# Changing an antibody Fv against thioredoxin domain-containing protein 12

The target was thioredoxin domain-containing protein 12 from Phthiraptera.

Target sequence: MGKIESKEKIYWVNDIEKAVLIAGFTKKPVFLMILKSLCPTCKTLEPEYLQDKDFRILSKFFVMARSVDQKSVEELYAVDGHYVPRILFLDSSGKPMEEFYNSTAKKPEAKYFYPQAEEVVGSMRNVLYHFYSTTKNEE

Starting Fv, numbered sequentially along each chain: VH: EVQLQQSGAELVRPGALVKLSCKASGFDVSDQIIHWVKQRPEQGLEWIGWINDLLDYTIYDPRFRGKASITADTSSNTAYLQLSSLTSEDAAVYYCATGMEEGGYDIMYWGQGTTLTVSA VL: DIQMTQSPSSLFASLGGKVTITCKASQDIGKFLAWFQHKPGKGPRLLIHYASELQPGIPSRFSGSGSGRDYSFSISNLEPEDIATYYCLQDNYRWTFGGGTKLEIK

This is the structural model for those sequences.
């Protein structure tokens, strides 16, 4: 199911409740990728995201969560729909940061779809900037 | 009932452009991936590509990049295959197809095909 | 990227007989393999999906098997309506067709 190999390893958390607990303990945001196993778009794009150098570098600053065929996750995080793949960002308490979507999306009903790795990286940078600016101010 | 109804036969000149249609019934064209397939008698079946219209995302076989353009229109519930700079190699029967899950089975629906003739 | 080698390219068989067609993939395709019947003037007709799953409404004299790289398709008790070209298809996220097998019945 996620057997496309990369030379650099990303540690995926497949249980969203566990991912949120880790995020709270480590004070990191969550990167949540929602997939289905029978999804041609997912099979096309996931390897492209994983092979991107900046994606791999930035992933170390997130709790990386991956959902495959989990209906409860699909429903809980259906911010704008049930399509896949979807990439969402959660704060360290597990609350969706809905303002972080693909700002270049051509379809308003699919804002959390990223056709290119560069766009994912852009959102990851924006989340980290926001997250650590906000956290710094609160301390 | 799920159906894919393709446009009628086309006779075109070399160098021209043609747009073939595939009208969906029984489902929304934006909810399923629509494939296009080329068939020439001596060449068998060749996959051209697919569109995921909901996501505005399209994939092509490299042999068809620059030749084929796959689009869809939700208001008419129709997918399209546009072929440019036509040559005799483009003369073929073209099919649209979609897969979906029904009753625990993966099912595939095909259109009836559109014959394209390119006259010298 | 994935190549499908279908054999044989043509067959002659007798009514009531049995034929077997094979497809070999260039790599493991995890049973994402379909078999189609195609007759002139008609759209392709899906017979078998996921290597061995017979489609609703398709007679049980059609069967498929295989895993990994090696797949087989058989028609038993051949009937005149079985005159057609048969294709395998690797149908994961990019499609790859086998070269086809033309079946003729004497």
């Amino acid at each position: 199911m996620g057997k496309i190999e990369s030379k650099e390893k990303i540690y995926w958390v497949n249980d969203i409740e566990k991912a949120v607990l880790i995020a709270g303990f480590t004070k990191k945001p969550v990167f949540l990728m929602i997939l289905k196993s029978l999804c041609p778009t997912c099979k096309t794009l996931e390897p492209e995201y994983l092979q991107d150098k900046d994606f791999r570098i930035l992933s170390k600053f997130f709790v990386m969560a991956r959902s495959v065929d989990q209906k409860s996750v699909e429903e809980l995080y259906a911010v704008d729909g049930h399509y896949v793949p979807r990439i969402l960002f959660l704060d360290s308490s597990g609350k969706p940061m809905e303002e972080f979507y693909n700002s270049t999306a051509k379809k308003p009903e699919a804002k959390y779809f990223y056709p290119q790795a560069e766009e994912v990286v852009g959102s990851m940078r924006n989340v980290l900037y926001h997250f650590y600016s906000t956290t710094k101010n609160e301390e | 009932e799920v159906q894919l109804q393709q446009s009628g036969a086309e006779l075109v000149r070399p160098g021209a452009l043609v747009k073939l249609s595939c009208k969906a019934s029984g489902f929304d064209v934006s909810d399923q991936i629509i494939h296009w397939v080329k068939q020439r008698p001596e060449q068998g079946l060749e996959w051209i590509g697919w569109i995921n219209d909901l996501l505005d995302y399209t994939i092509y076989d490299p042999r068809f990049r620059g030749k084929a353009s796959i689009t869809a229109d939700t208001s008419s519930n129709t997918a399209y295959l546009q072929l440019s700079s036509l040559t005799s190699e483009d003369a073929a029967v073209y099919y649209c197809a979609t897969g979906m899950e029904e009753g625990g089975y993966d099912i595939m629906y095909w259109g009836q095909g559109t014959t394209l003739t390119v006259s010298a | 990227d994935i190549q499908m080698t279908q054999s044989p390219s043509s067959l002659f068989a007798s009514l009531g007989g049995k034929v077997t067609i094979t497809c070999k993939a260039s790599q493991d395709i995890g049973k994402f393999l379909a078999w189609f019947q195609h007759k002139p003037g008609k759209g392709p007709r899906l017979l078998i999906h996921y290597a061995s799953e017979l489609q609703p409404g398709i007679p049980s004299r059609f069967s498929g098997s295989g895993s990994g790289r090696d797949y087989s398709f058989s028609i038993s008790n051949l009937e005149p309506e079985d005159i057609a070209t048969y294709y395998c298809l690797q149908d994961n996220y990019r499609w790859t067709f086998g070269g086809g097998t033309k079946l003729e019945i004497k």

The structures and binding effects described here, however plausible, were computed rather than measured.

## VH leucine 55 to aspartate

With VH leucine 55 changed to aspartate, predicted binding was much poorer than for the starting design, the first baseline. This CDR-H2 leucine had rested against target Tyr83 and Phe113. Aspartate kept Phe113 and hydrogen-bonded to the Lys106 backbone but lost Tyr83, suggesting that a charge suited this aromatic patch poorly.

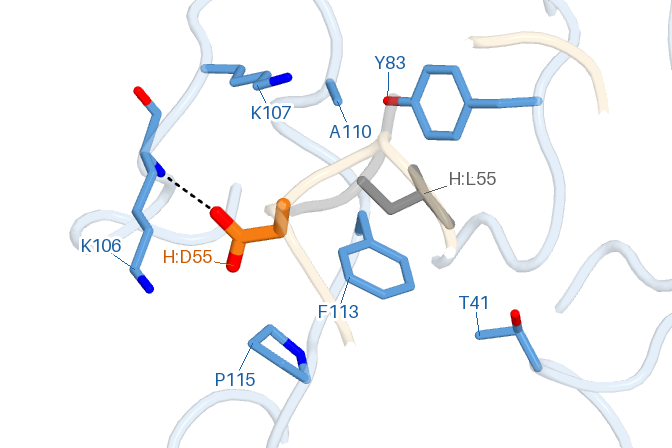
VH leucine 55 (old, gray) to aspartate (new, orange), with target residues in blue, including Tyr83, Lys106 and Phe113. Throughout, dashed lines are the polar contacts of just the one model drawn; the text counts only contacts that most of the models share.

## VH asparagine 52 to leucine, VH isoleucine 107 to valine, VL leucine 33 to serine

Together, these changes appeared to impair predicted binding severely, leaving no reliable placement on the target. Leucine could not supply the hydrogen bond from VH Asn52 to target Thr41. The other positions, in CDR-H3 and CDR-L1, had made no consistent contact but could have mattered indirectly.

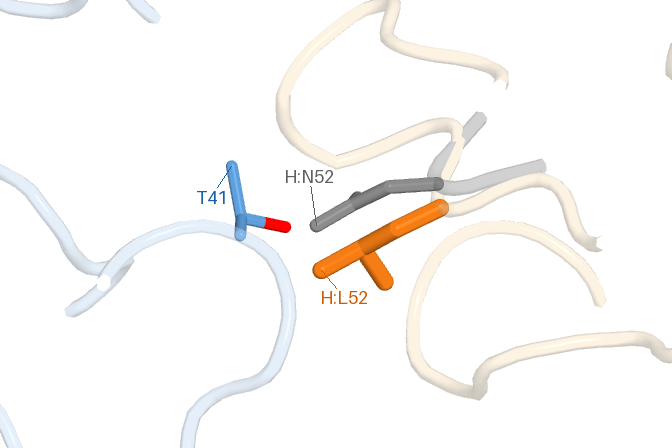
VH asparagine 52 to leucine beside target Thr41, overlaid on the baseline pose.

## VH tyrosine 57 to threonine, VH isoleucine 59 to histidine, VL tyrosine 93 to asparagine

Computed against the baseline, this trio was strongly negative for binding. VH Tyr57 had spanned target Thr41, Thr44, Leu45, Phe113 and Pro115, while VH Ile59 and VL Tyr93 also touched Thr44. No convincing complex emerged, perhaps because so much nonpolar surface went at once.

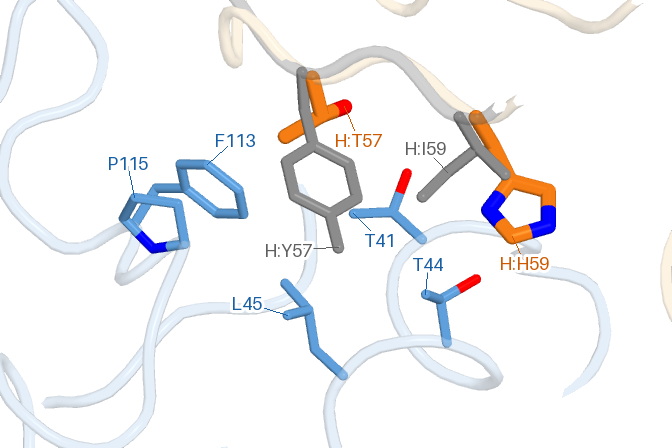
VH tyrosine 57 to threonine and isoleucine 59 to histidine near target Thr44 and Phe113, overlaid on the baseline pose.

## VH tyrosine 57 to asparagine

When VH tyrosine 57 alone became asparagine, expected binding was far weaker, with no dependable pose. A short amide probably could not replace a ring bridging the target's Thr41–Leu45 helical stretch and its Phe113–Pro115 loop.

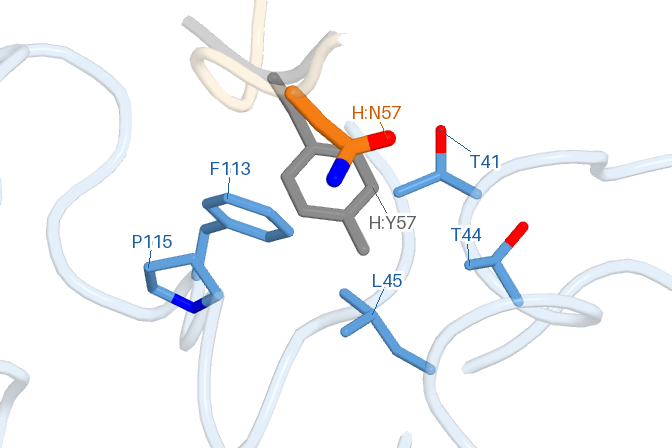
VH tyrosine 57 to asparagine near target Leu45, Phe113 and Pro115, overlaid on the baseline pose.

## VH isoleucine 33 to phenylalanine, aspartate 53 to glutamate and tyrosine 57 to leucine

These changes appeared to damage modelled binding badly, and the Fv's position became uncertain. VH Ile33, in CDR-H1, had touched target Pro40, and VH Asp53 had made a backbone hydrogen bond with Lys107. Leucine kept position 57 hydrophobic but lacked the ring, though its share of the loss was unclear.

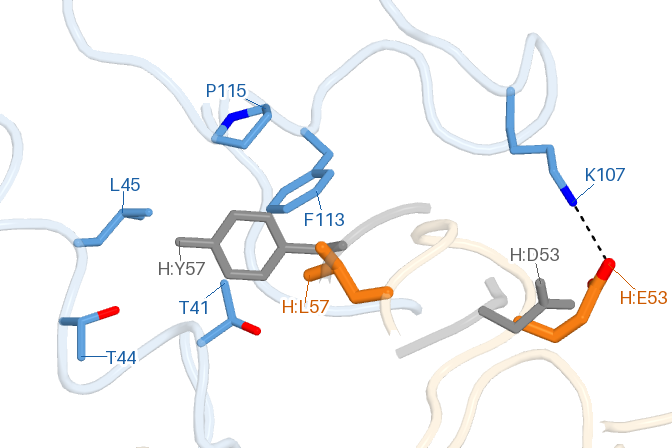
VH tyrosine 57 to leucine and aspartate 53 to glutamate, with target Leu45, Lys107 and Phe113.

## VH leucine 55 to lysine, VL phenylalanine 32 to asparagine, VL tyrosine 93 to isoleucine

The computed outcome of this combination was sharply negative relative to the baseline, with no credible docking. It put a charge by the target's aromatic patch and removed the VL rings lying against target Leu38 and Pro40. Any of these could have contributed.

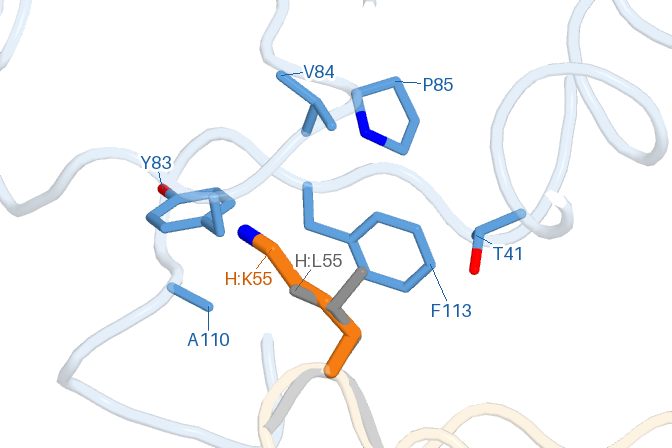
VH leucine 55 to lysine near target Tyr83 and Phe113, overlaid on the baseline pose.

## VL tyrosine 93 to arginine

With VL tyrosine 93 changed to arginine, predicted binding was comparable, and the baseline stayed. The CDR-L3 tyrosine had covered target Pro40, Lys43 and Thr44. Arginine lost Pro40 but kept the others, its long stem perhaps standing in for the ring.

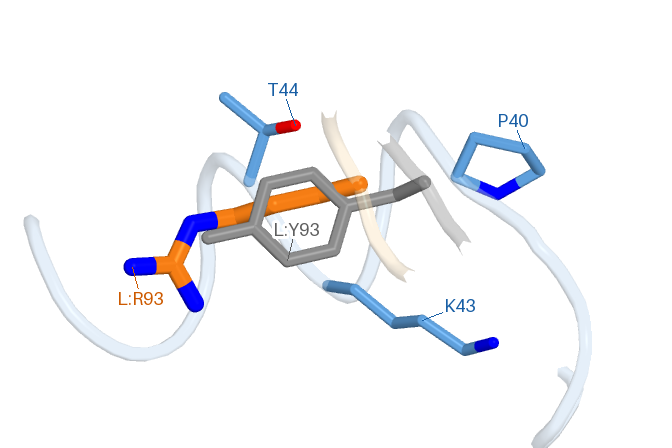
VL tyrosine 93 to arginine, with target Pro40, Lys43 and Thr44.

## VH leucine 55 to tyrosine, VH isoleucine 59 to tryptophan, VL asparagine 92 to arginine

This set appeared to weaken predicted binding greatly and gave no trustworthy pose. Every side chain grew, so crowding was possible. Arginine also put a positive charge where VL Asn92 had hydrogen-bonded to target Lys43, itself positive.

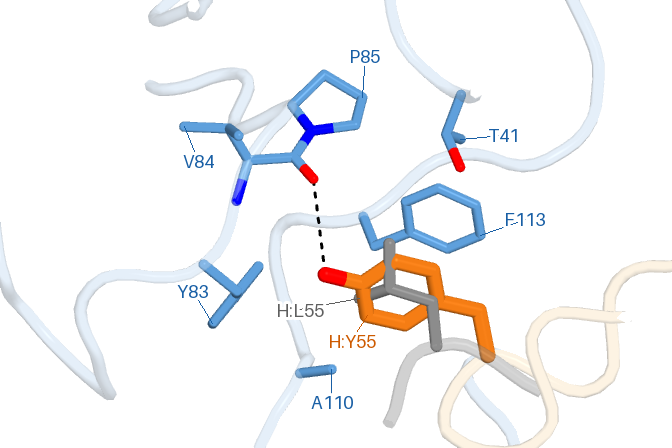
VH leucine 55 to tyrosine, with target Tyr83, Val84, Pro85 and Phe113.

## VH leucine 55 to phenylalanine

Computed against the baseline, VH leucine 55 to phenylalanine was positive for binding, and it became the new baseline. The ring kept target Tyr83 and Phe113 and also reached Thr41, Val84, Pro85 and Ala110, apparently filling a largely nonpolar pocket more completely. Tyrosine's earlier result might have reflected its hydroxyl or its companion changes.

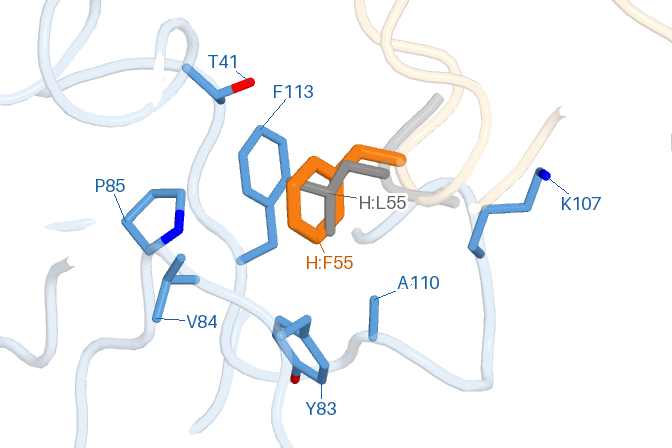
VH leucine 55 to phenylalanine among target Tyr83, Val84, Pro85, Ala110 and Phe113.

## VH asparagine 52 to aspartate

When VH asparagine 52 became aspartate, expected binding was poorer. The hydrogen bond to target Thr41 survived, but VL Asn92 lost its packing against Lys43 and VL Tyr93 left Pro40. The contacts gave no clear cause, though partly burying a charge might have been costly.

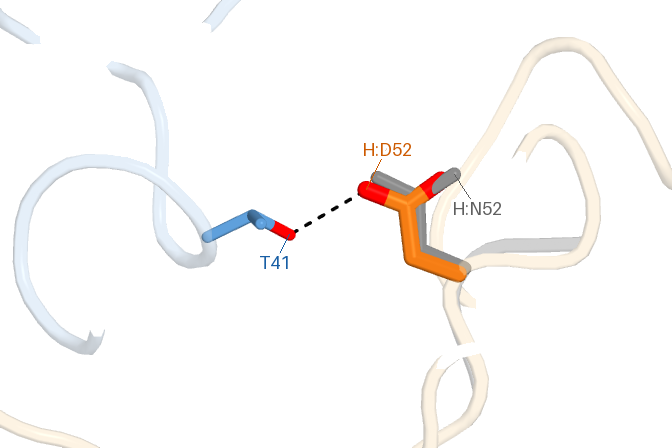
VH asparagine 52 to aspartate beside target Thr41.

## VH tyrosine 57 to histidine, VL phenylalanine 32 to glycine, VL asparagine 92 to serine

These changes appeared to impair modelled binding heavily, leaving the complex poorly defined. All shrank side chains that had touched the target, and glycine left none to meet target Leu38.

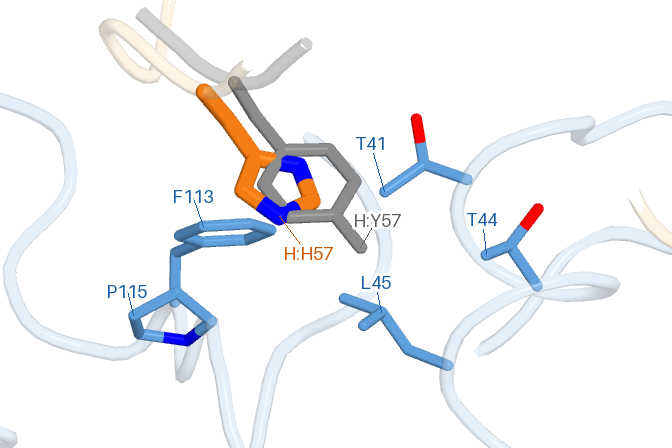
VH tyrosine 57 to histidine near target Thr44, Leu45 and Phe113, overlaid on the baseline pose.

## VH asparagine 52 to aspartate, VH tyrosine 57 to histidine, VL asparagine 92 to tyrosine

The computed result for this trio was strongly negative compared with the baseline. VH Asp52 still bonded to target Thr41. VH His57 held Leu45, Phe113 and Pro115 but missed Thr41 and Thr44, consistent with too small a ring. VL Tyr92 merely grazed Lys43, losing the hydrogen bond.

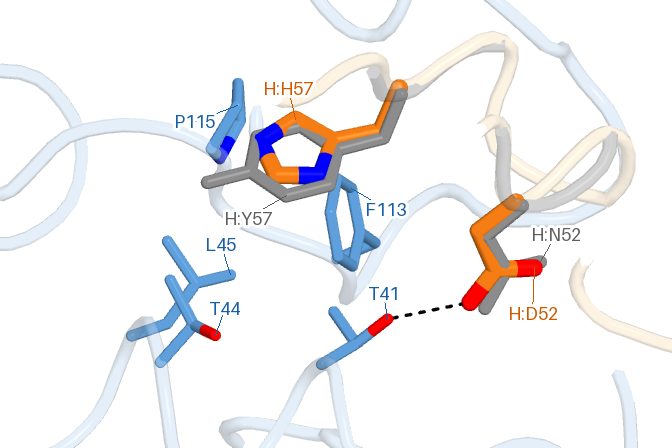
VH tyrosine 57 to histidine and asparagine 52 to aspartate, with target Thr41, Thr44 and Phe113.

## VH asparagine 52 to aspartate, VH aspartate 53 to leucine, VL asparagine 92 to glycine

With these changes made, predicted binding was far poorer. The bond to target Thr41 persisted, but VH Leu53 gave up the baseline's salt bridge and backbone hydrogen bond with Lys107. VL Gly92 scarcely reached Lys43, and VL Tyr93 slipped off Pro40 and Lys43, suggesting a loosened CDR-L3.

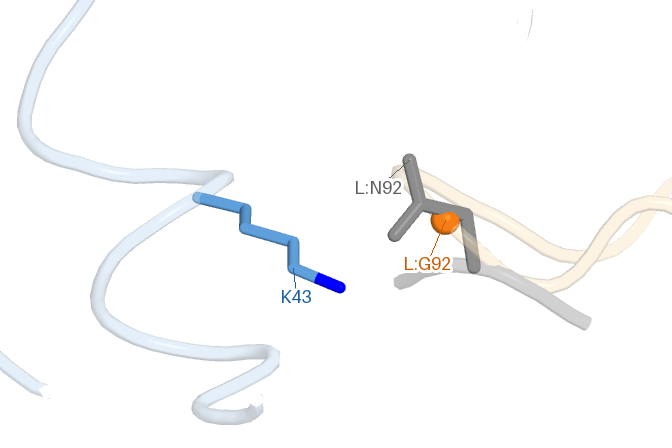
VL asparagine 92 to glycine beside target Lys43.

## VH aspartate 53 to proline, leucine 54 to phenylalanine and methionine 108 to lysine

Together, these changes appeared to improve predicted binding, and all were carried forward. VH Pro53 surrendered the bonds to target Lys107, showing that they were dispensable here. VH Phe54 extended leucine's Tyr83 contact to Glu109 and Ala110, while position 108, in CDR-H3, still made no lasting contact. The added ring was a plausible contributor, but no variant isolated it.

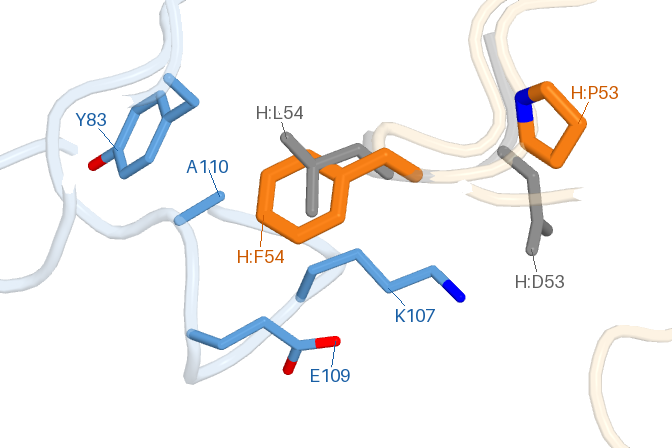
VH leucine 54 to phenylalanine and aspartate 53 to proline, with target Tyr83, Lys107, Glu109 and Ala110.

## VH tryptophan 50 to glutamate

Computed against the new baseline, VH tryptophan 50 to glutamate was severely negative for binding, with no well-defined pose. The broad indole had covered target Pro40 and Thr41, a surface probably ill suited to a smaller, charged side chain.

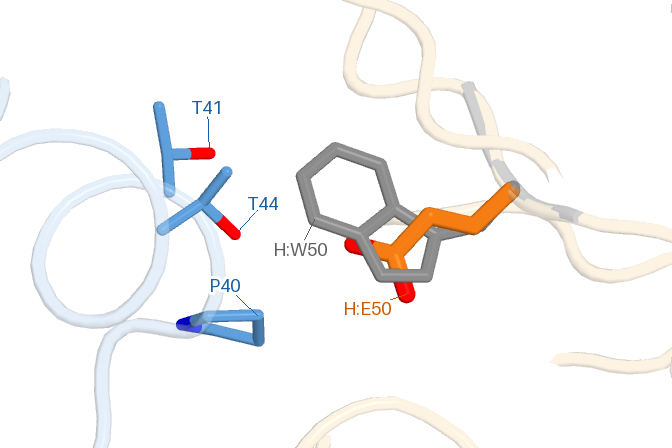
VH tryptophan 50 to glutamate near target Pro40, Thr41 and Thr44, overlaid on the baseline pose.

## The final design and what the target wanted

The best design carried VH Pro53, Phe54, Phe55 and Lys108. It was predicted to bind far better than the start, with a confidently modelled interface.

Final sequence: VH: EVQLQQSGAELVRPGALVKLSCKASGFDVSDQIIHWVKQRPEQGLEWIGWINPFFDYTIYDPRFRGKASITADTSSNTAYLQLSSLTSEDAAVYYCATGMEEGGYDIKYWGQGTTLTVSA VL: DIQMTQSPSSLFASLGGKVTITCKASQDIGKFLAWFQHKPGKGPRLLIHYASELQPGIPSRFSGSGSGRDYSFSISNLEPEDIATYYCLQDNYRWTFGGGTKLEIK

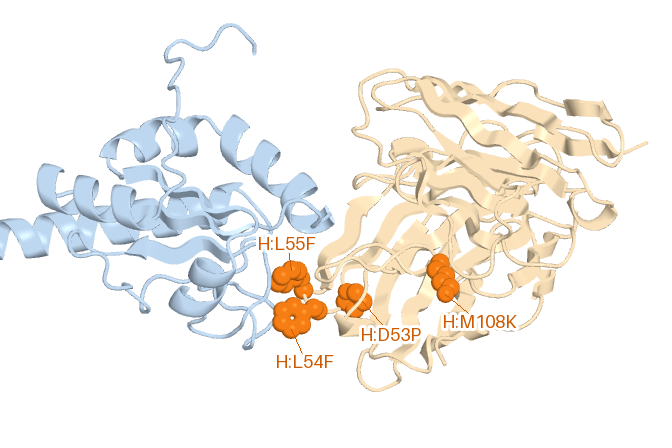
The final complex, with the target pale blue, the binder pale orange and changed side chains as orange spheres.

The predictions favored an aromatic CDR-H2: VH Trp50 over target Pro40 and Thr41, VH Phe55 in the pocket around Tyr83 and Phe113, and VH Tyr57 bridging helix and loop. VH Phe54 added coverage, though its own benefit remained unproven.

Among polar contacts, they preferred neutral VH Asn52 at target Thr41, while VH Asp56 ended in a salt bridge with Lys106. VL Phe32 against target Leu38 and VL Asn92 at Lys43 seemed worth keeping, although neither was changed alone. VL position 93 accepted tyrosine or arginine. The predictions argued against negative charge at VH 50, 52 or 55, and against shrinking VH Tyr57.